# A nanobody against the Beggiatoa Holliday junction resolvase

Target, the Holliday junction resolvase from Beggiatoa (possibly one domain of it): MQRISQKIIGVPYGKTKDEIGQLLLRNWQNAIVEQTKNLPKIKGVCVLKLNFLLPADKFPARFPYGPDLEGLIGRVMDSLNSTIFSEVAGGHSCIMSLSVKKTKVPSDKEAGVWLEILTLDS

Starting binder, a 117-residue nanobody: QVQLVESGGGLVQAGDSLRLSCAASGRTDDIRTMGWFRQAPGKERERVASIYVGNGNTDYADSVKGRFTISRDNAKRTLYLQMNTLKPEDTAVYYCAAVLLYGGAYWGQGTQVTVSS

This is the structural model for those sequences.
């Protein structure tokens, strides 16, 4: 059994409609790749937990409560397929259980995503 | 606290080349993405090209792919845009942009590129 716990620093993005948003989204995806490229590669099935740490402008007090979890997950998975899931057939299809939440943080300096991975014994 | 200053714009003929430069100063160690945008009269600002400082990954708008090349000199903290085979529709104010590790975007004041037919 192997456990990975890593905070990925940066302001998370899910989807964007405009050109400046695309630059920010690519910045986030590249930050994920850079911060995970040297983590151990996953070789088999695993359990994954994600806690998105969102600053106030992305997690308002009133509905709508910011970006959809689906979009946030997608950008992380796209990036992780090229790093920690790059050596397992099917990429992130090796995830047997996924837990995801959004958490409000005070500012951009605390923003990111906590990544926890537990490999199942085989 | 990042300042960006563009240069290299001007008036050229269709088919010509130009090289734009963007000098970054201030707290540049946190820059992770740089890019070029452009805005033609009466149009929205559009992305032209971007580069991730860490690994050099680039991305281009379809309209400039194969004609424009983005690059960066890490030692001089300068971003470049090599524009080849220029067309009248490339006429715009070109802006340099930088994005930091913690988010936040900085813009230059722009440089005019005019391509006459």

The site centers on a target helix that presents hydrophobic I20, L23 and L24, charged E19, R26 and E34, and polar N27 and N30. Target I9, V11, Y13, D108 and K109 lie nearby. At the start, the binder's framework residues F37 and W107 and its CDR3 residue V99 cover the hydrophobic patch, while its R47 forms a salt bridge with target E19. Numbering is sequential along each chain and follows no antibody scheme.

All structures and binding outcomes here are computed rather than measured. Each variant is built from and compared with the baseline, the best design so far.

## The CDR loops along the target helix

Variant 1 combines T33S and Y52D. Binder T33 rests against target L23 and N27 and hydrogen-bonds to N27; binder Y52 lies on target N30 and E34 and hydrogen-bonds to E34. Will the binder engage more strongly?

Result: No, far less strongly, by prediction. No reliable pose emerges. Aspartate may lose the ring's packing and repel E34, though the two replacements are not separated.

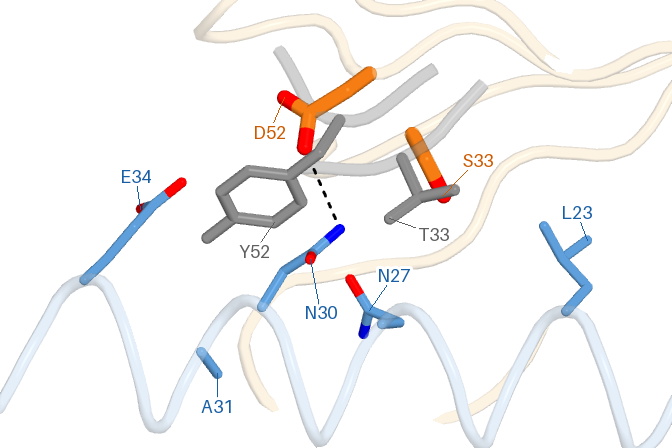
Y52D and T33S near target L23, N27, N30 and E34, with old side chains gray, new ones orange and target residues blue. Only one of the repeated predictions is pictured each time, with dashes for its possible hydrogen bonds; the text goes by what most predictions agree on, which may be fewer bonds.

Variant 2 makes R32N and Y102Q. Binder R32 grazes target N27, and Y102 leans on target K109. Would binding remain the same?

Result: Yes, predicted binding is about the same, and the baseline stays. N32 packs against target N27 and hydrogen-bonds to it, while Q102 makes only glancing contacts. Among other shifts, binder Y52 loses its hydrogen bond to target E34. Gains and losses may cancel.

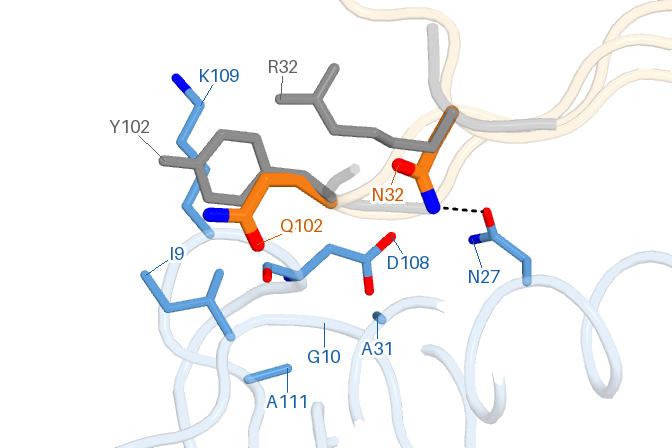
Y102Q and R32N near target I9, N27, D108 and K109.

Variant 3 makes I31V and L100A. Binder I31 has no stable target contact, and L100 hydrogen-bonds to target N27 through the backbone. How does this pair rate?

Result: Most likely neutral for predicted binding, and not kept. V31 still lacks a stable contact and A100 retains the backbone bond, which may explain why shorter side chains are tolerated.

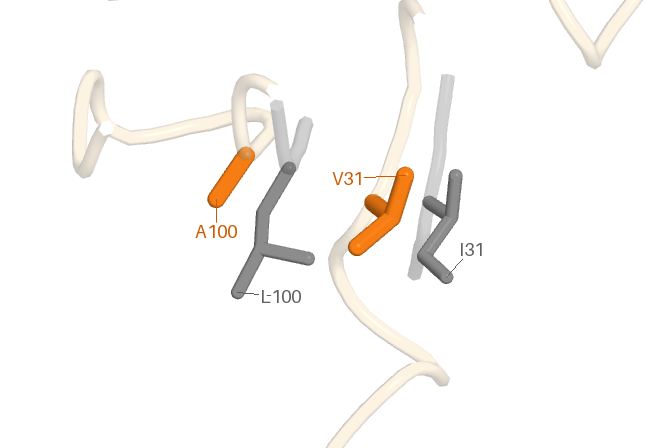
L100A and I31V, with no target residue close enough to be drawn.

Variant 4 pairs S50W with Y52G in CDR2. Binder S50 brushes target L23 and R26, while Y52 covers target N30 and E34. Will the binder hold on more strongly?

Result: No, it is expected to bind far less strongly. The binder cannot be placed with confidence. Tryptophan may crowd the helix, glycine removes the ring, and either could be responsible.

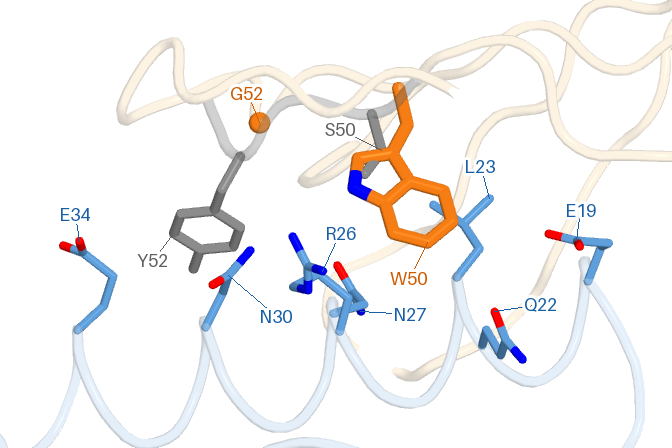
Y52G and S50W near target L23, R26, N30 and E34.

## Around target R26, N27 and N30

Variant 5 makes N57S alone, at a binder residue that hydrogen-bonds to target N30. Would binding stay the same?

Result: Yes, roughly, in the prediction, so the baseline keeps N57. S57 makes no lasting target contact, suggesting that this hydrogen bond contributes little.

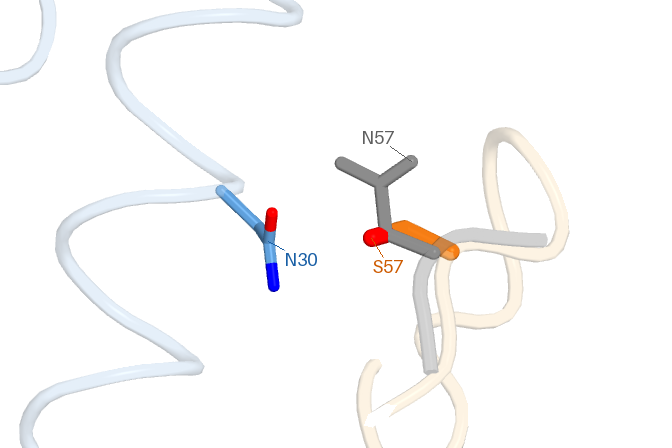
N57S beside target N30.

Variant 6 combines T33S and D59H. Binder T33 contacts target L23 and N27, and D59 packs against target R26 in a salt bridge. How do these replacements rate?

Result: Probably neutral for computed binding, and neither is kept. S33 preserves threonine's contacts, and H59 stays against R26 without the salt bridge. A small hydroxyl side chain appears sufficient at 33, and the charge at 59 seems dispensable.

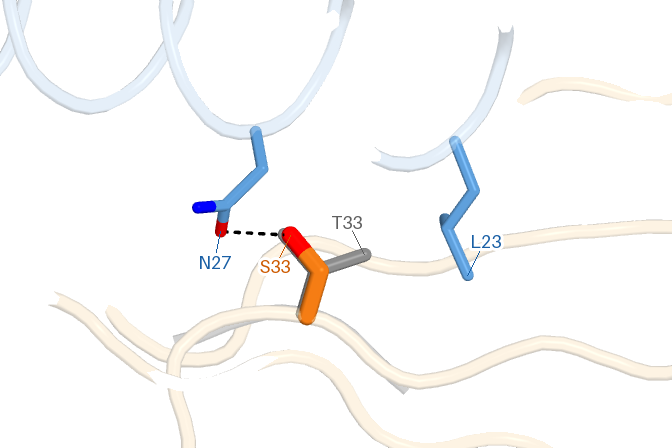
T33S beside target L23 and N27.

Variant 7 makes T33D and G103L. Binder T33 sits against target L23 and N27, while G103 in CDR3 just reaches target V11. Will engagement be stronger?

Result: No, it is predicted to be far weaker. There is no dependable pose to inspect. Burying a charge beside L23 could be costly, as could fitting leucine into glycine's space.

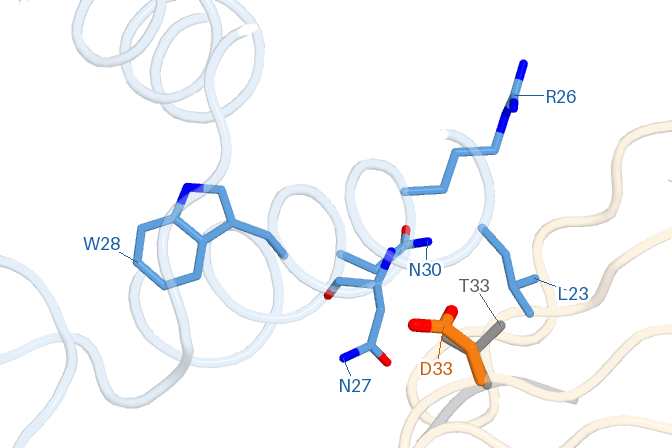
T33D, laid onto the earlier design's pose, near target L23, R26, N27 and N30.

Variant 8 makes T33L and Y52Q, replacing the binder residues that hydrogen-bond to target N27 and E34, respectively. Would binding be unchanged?

Result: No, predicted binding falls sharply. The pose is again uncertain. Leucine is bulkier than threonine and lacks its hydroxyl, while glutamine lacks tyrosine's flat ring, so both may fit the helix poorly.

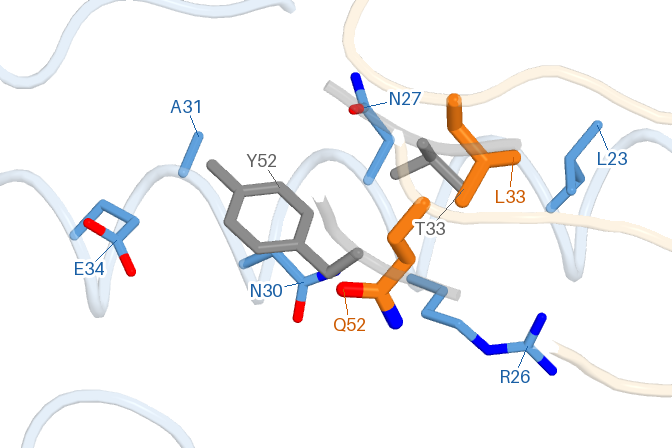
T33L and Y52Q near target L23, N27, N30 and E34.

Variant 9 makes only D59Y, replacing the binder's salt-bridge partner for target R26. How does it rate?

Result: Most likely beneficial: predicted binding improves, and D59Y enters the baseline. Y59 lies against R26, binder T58 gains a backbone hydrogen bond to that arginine, and binder R47 now meets target Q22. An aromatic face can pair well with arginine's flat, positive group, and together with the new contacts this may outweigh the lost salt bridge.

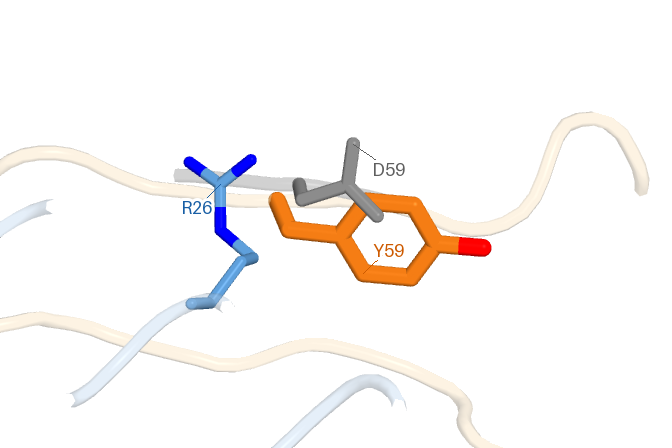
D59Y beside target R26.

Variant 10 combines Y59D and G103S. Binder Y59 rests on target R26, and G103 skims target V11 and D108. Will the binder engage more strongly?

Result: No, much less strongly, as modelled. The salt bridge returns, but binder T58 loses its bond to R26 and binder R47 its packing with target Q22. S103 only grazes D108. Undoing D59Y plausibly contributes, while serine's share is unknown.

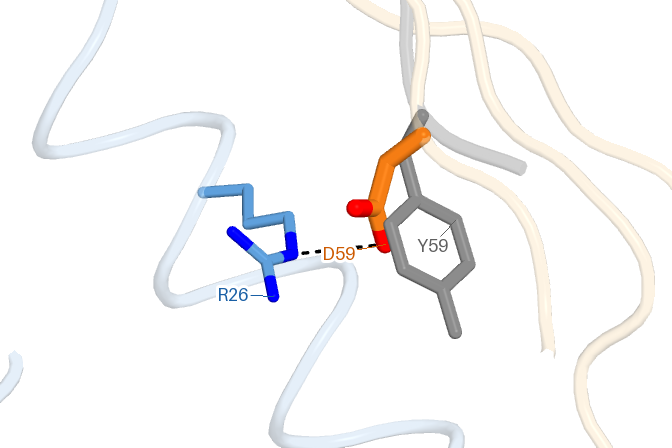
Y59D beside target R26.

Variant 11 makes Y52F and L100Q. Binder Y52 covers target N30 and hydrogen-bonds to E34, and L100 has a backbone bond to target N27. Would binding remain the same?

Result: No, computed binding drops greatly. F52 keeps the packing but loses the hydrogen bond, and Q100 keeps the backbone bond. Binder A105 gains contact with target I20, but binder R47 loses its packing and salt bridge with target E19. The lost polar interactions may matter, though neither replacement is tested alone.

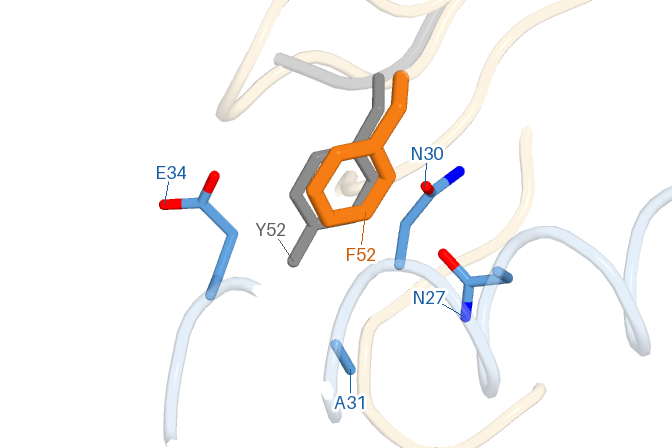
Y52F near target N27, N30, A31 and E34.

## The target strand and neighboring helix

Variant 12 makes N55S and L101I. Binder N55 lightly touches target N30, and L101 packs against I9 on the target strand. How does the pair rate?

Result: Neutral, most likely, for predicted binding, so the baseline is unchanged. S55 and I101 reproduce the old contacts, probably because each preserves the character of the side chain it replaces.

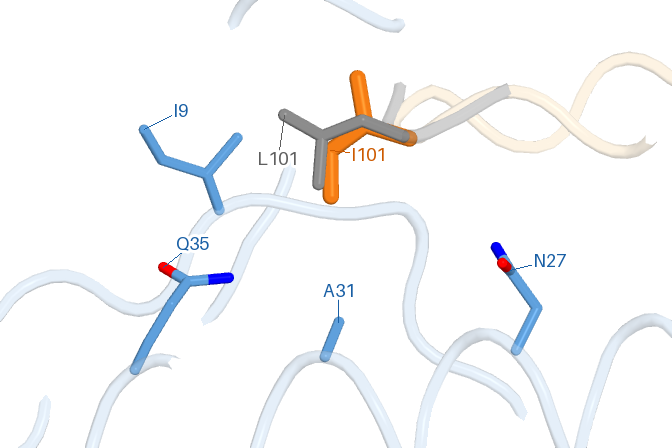
L101I near target I9, N27, A31 and Q35.

Variant 13 pairs L101I with A105L. Binder L101 contacts target I9, and A105 brushes target L24. Will the binder engage more strongly?

Result: Yes, stronger binding is predicted, and both replacements join the baseline. I101 stays on I9, while L105 lightly touches target I20 and L23. Extra hydrophobic cover may help, but such faint contacts do not clearly explain the gain, which belongs to the pair.

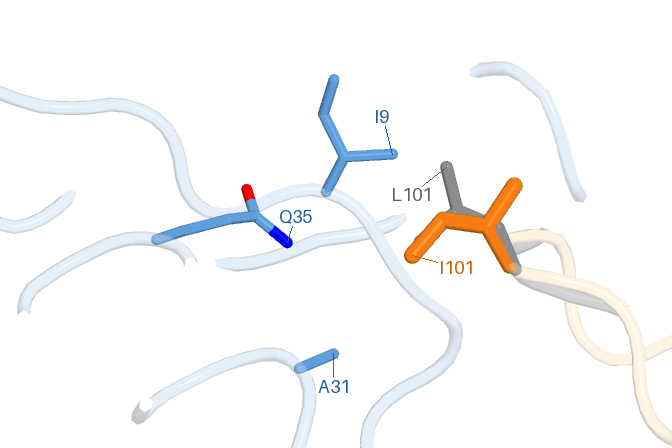
L101I near target I9, A31 and Q35.

Variant 14 makes T33F alone. Binder T33 fits against target L23 and N27 and hydrogen-bonds to the latter. Would binding stay the same?

Result: No, it is expected to decrease greatly. F33 touches L23 but loses N27, and the pose shifts. Binder Y102 gains target Q35, but binder F37 loses target E19 and L23, and binder R47 loses target Q22. The ring seems too large for this position, displacing the framework.

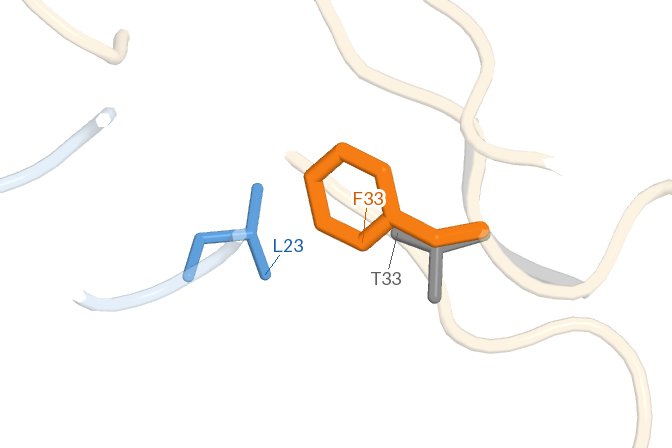
T33F beside target L23, with the old binder laid onto the new pose.

Variant 15 combines L100T and G103S. Binder L100 bonds to target N27 through the backbone, and G103 grazes target V11 and L24. How does this combination rate?

Result: Most likely beneficial: computed binding improves, and both are carried forward. T100 keeps the backbone bond, and S103 settles against target V11 and Y13. This may outweigh the packing lost between binder T33 and target L23, and between binder Y102 and target I9. Serine lacks these loop contacts in variant 10, so its effect may depend on its CDR3 neighbors, and neither replacement earns sole credit.

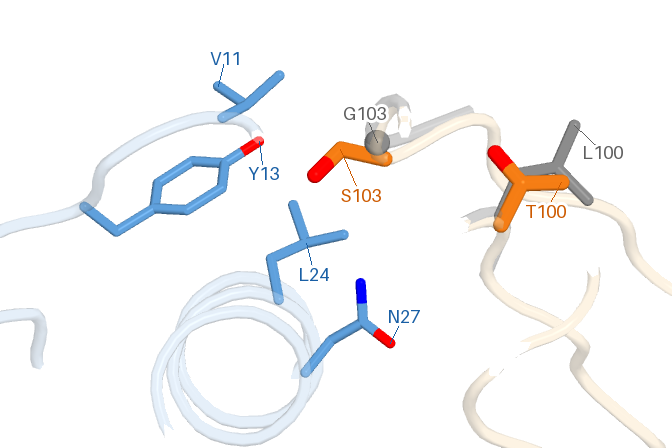
G103S and L100T near target V11, Y13, L24 and N27.

Variant 16 makes R32N and I101Y. Binder R32 skims target N27 and E34, and I101 rests on target I9. Will engagement be stronger?

Result: No, far weaker, by prediction. Y101 leaves I9 and only brushes target G10 and V11, N32 just reaches N27, and binder Y52 loses its hydrogen bond to E34. That bond also disappears in the neutral variant 2, which shares R32N, so lost I9 packing is a plausible but unproven cause.

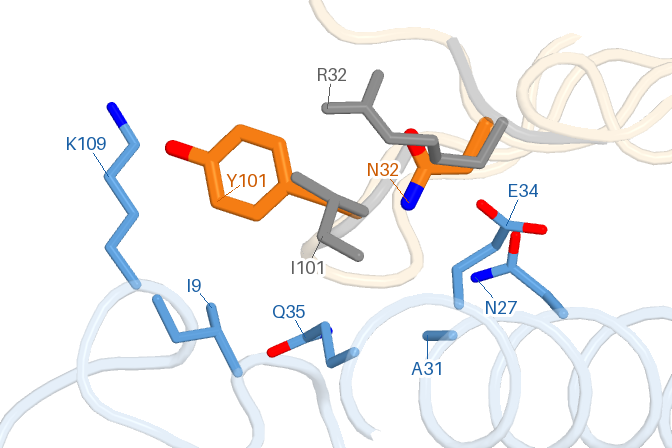
I101Y and R32N near target I9, N27 and E34.

## CDR2 opposite target R26 to E34

Variant 17 makes Y52Q and T58E. Binder Y52 contacts target N30 and E34, and T58 has a backbone hydrogen bond to target R26. Would binding be unchanged?

Result: No, predicted binding falls steeply. Q52 lies against R26 and N30, abandoning E34, and E58 finds no stable contact despite its charge. Binder R32 gains a salt bridge to E34, among other new contacts, but binder R47 and N57 lose hydrogen bonds to target E19 and N30, respectively. The rearranged contacts apparently fail to replace the originals.

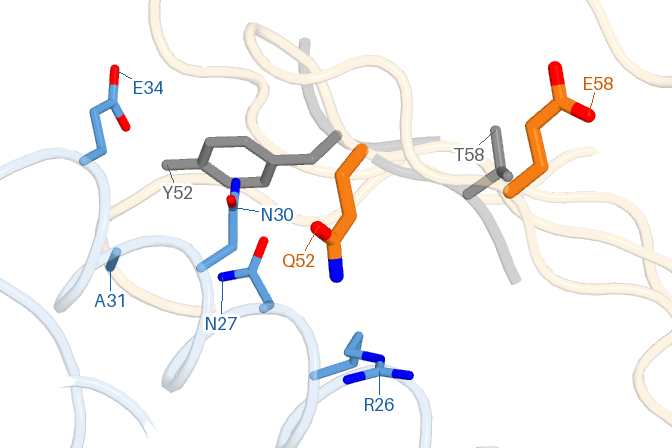
Y52Q and T58E near target R26, N27, N30 and E34.

## What this target wants from a binder

The best design is variant 15, carrying D59Y, L100T, L101I, G103S and A105L. It is predicted to bind far better than the starting nanobody, with a confidently modelled interface.

Final sequence: QVQLVESGGGLVQAGDSLRLSCAASGRTDDIRTMGWFRQAPGKERERVASIYVGNGNTYYADSVKGRFTISRDNAKRTLYLQMNTLKPEDTAVYYCAAVTIYSGLYWGQGTQVTVSS

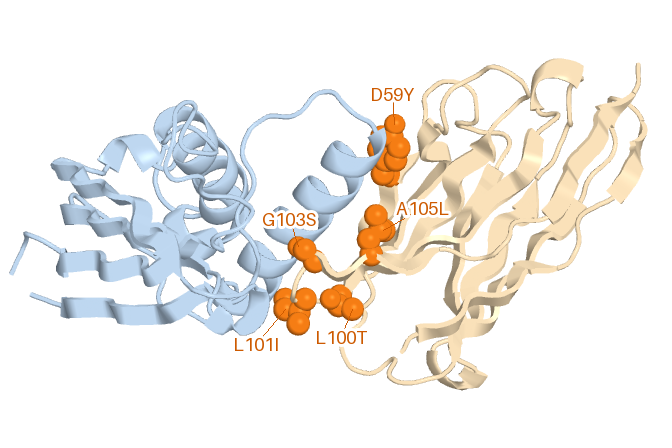
The final complex, with the target pale blue, the binder pale orange and side chains that differ from the start as orange spheres.

The predictions favor hydrophobic binder residues F37, V99 and W107 over target I20, L23 and L24, with binder R47 paired to target E19. Along the helix, they favor a small hydroxyl side chain at binder position 33 for target N27, tyrosine at 52 for target N30 and E34, and tyrosine at 59 for target R26. Only the gain from D59Y is traced to a single replacement.

In CDR3, they favor a branched aliphatic residue at 101 against target I9, and a backbone bond from position 100 to target N27. The preferred combination includes binder T100, L105 and S103, the last against target V11 and Y13.

The predictions argue against bulk at binder position 33. On the less direct evidence of paired replacements, they also discourage negative charge there, tyrosine at 101 and giving up Y52, even for phenylalanine.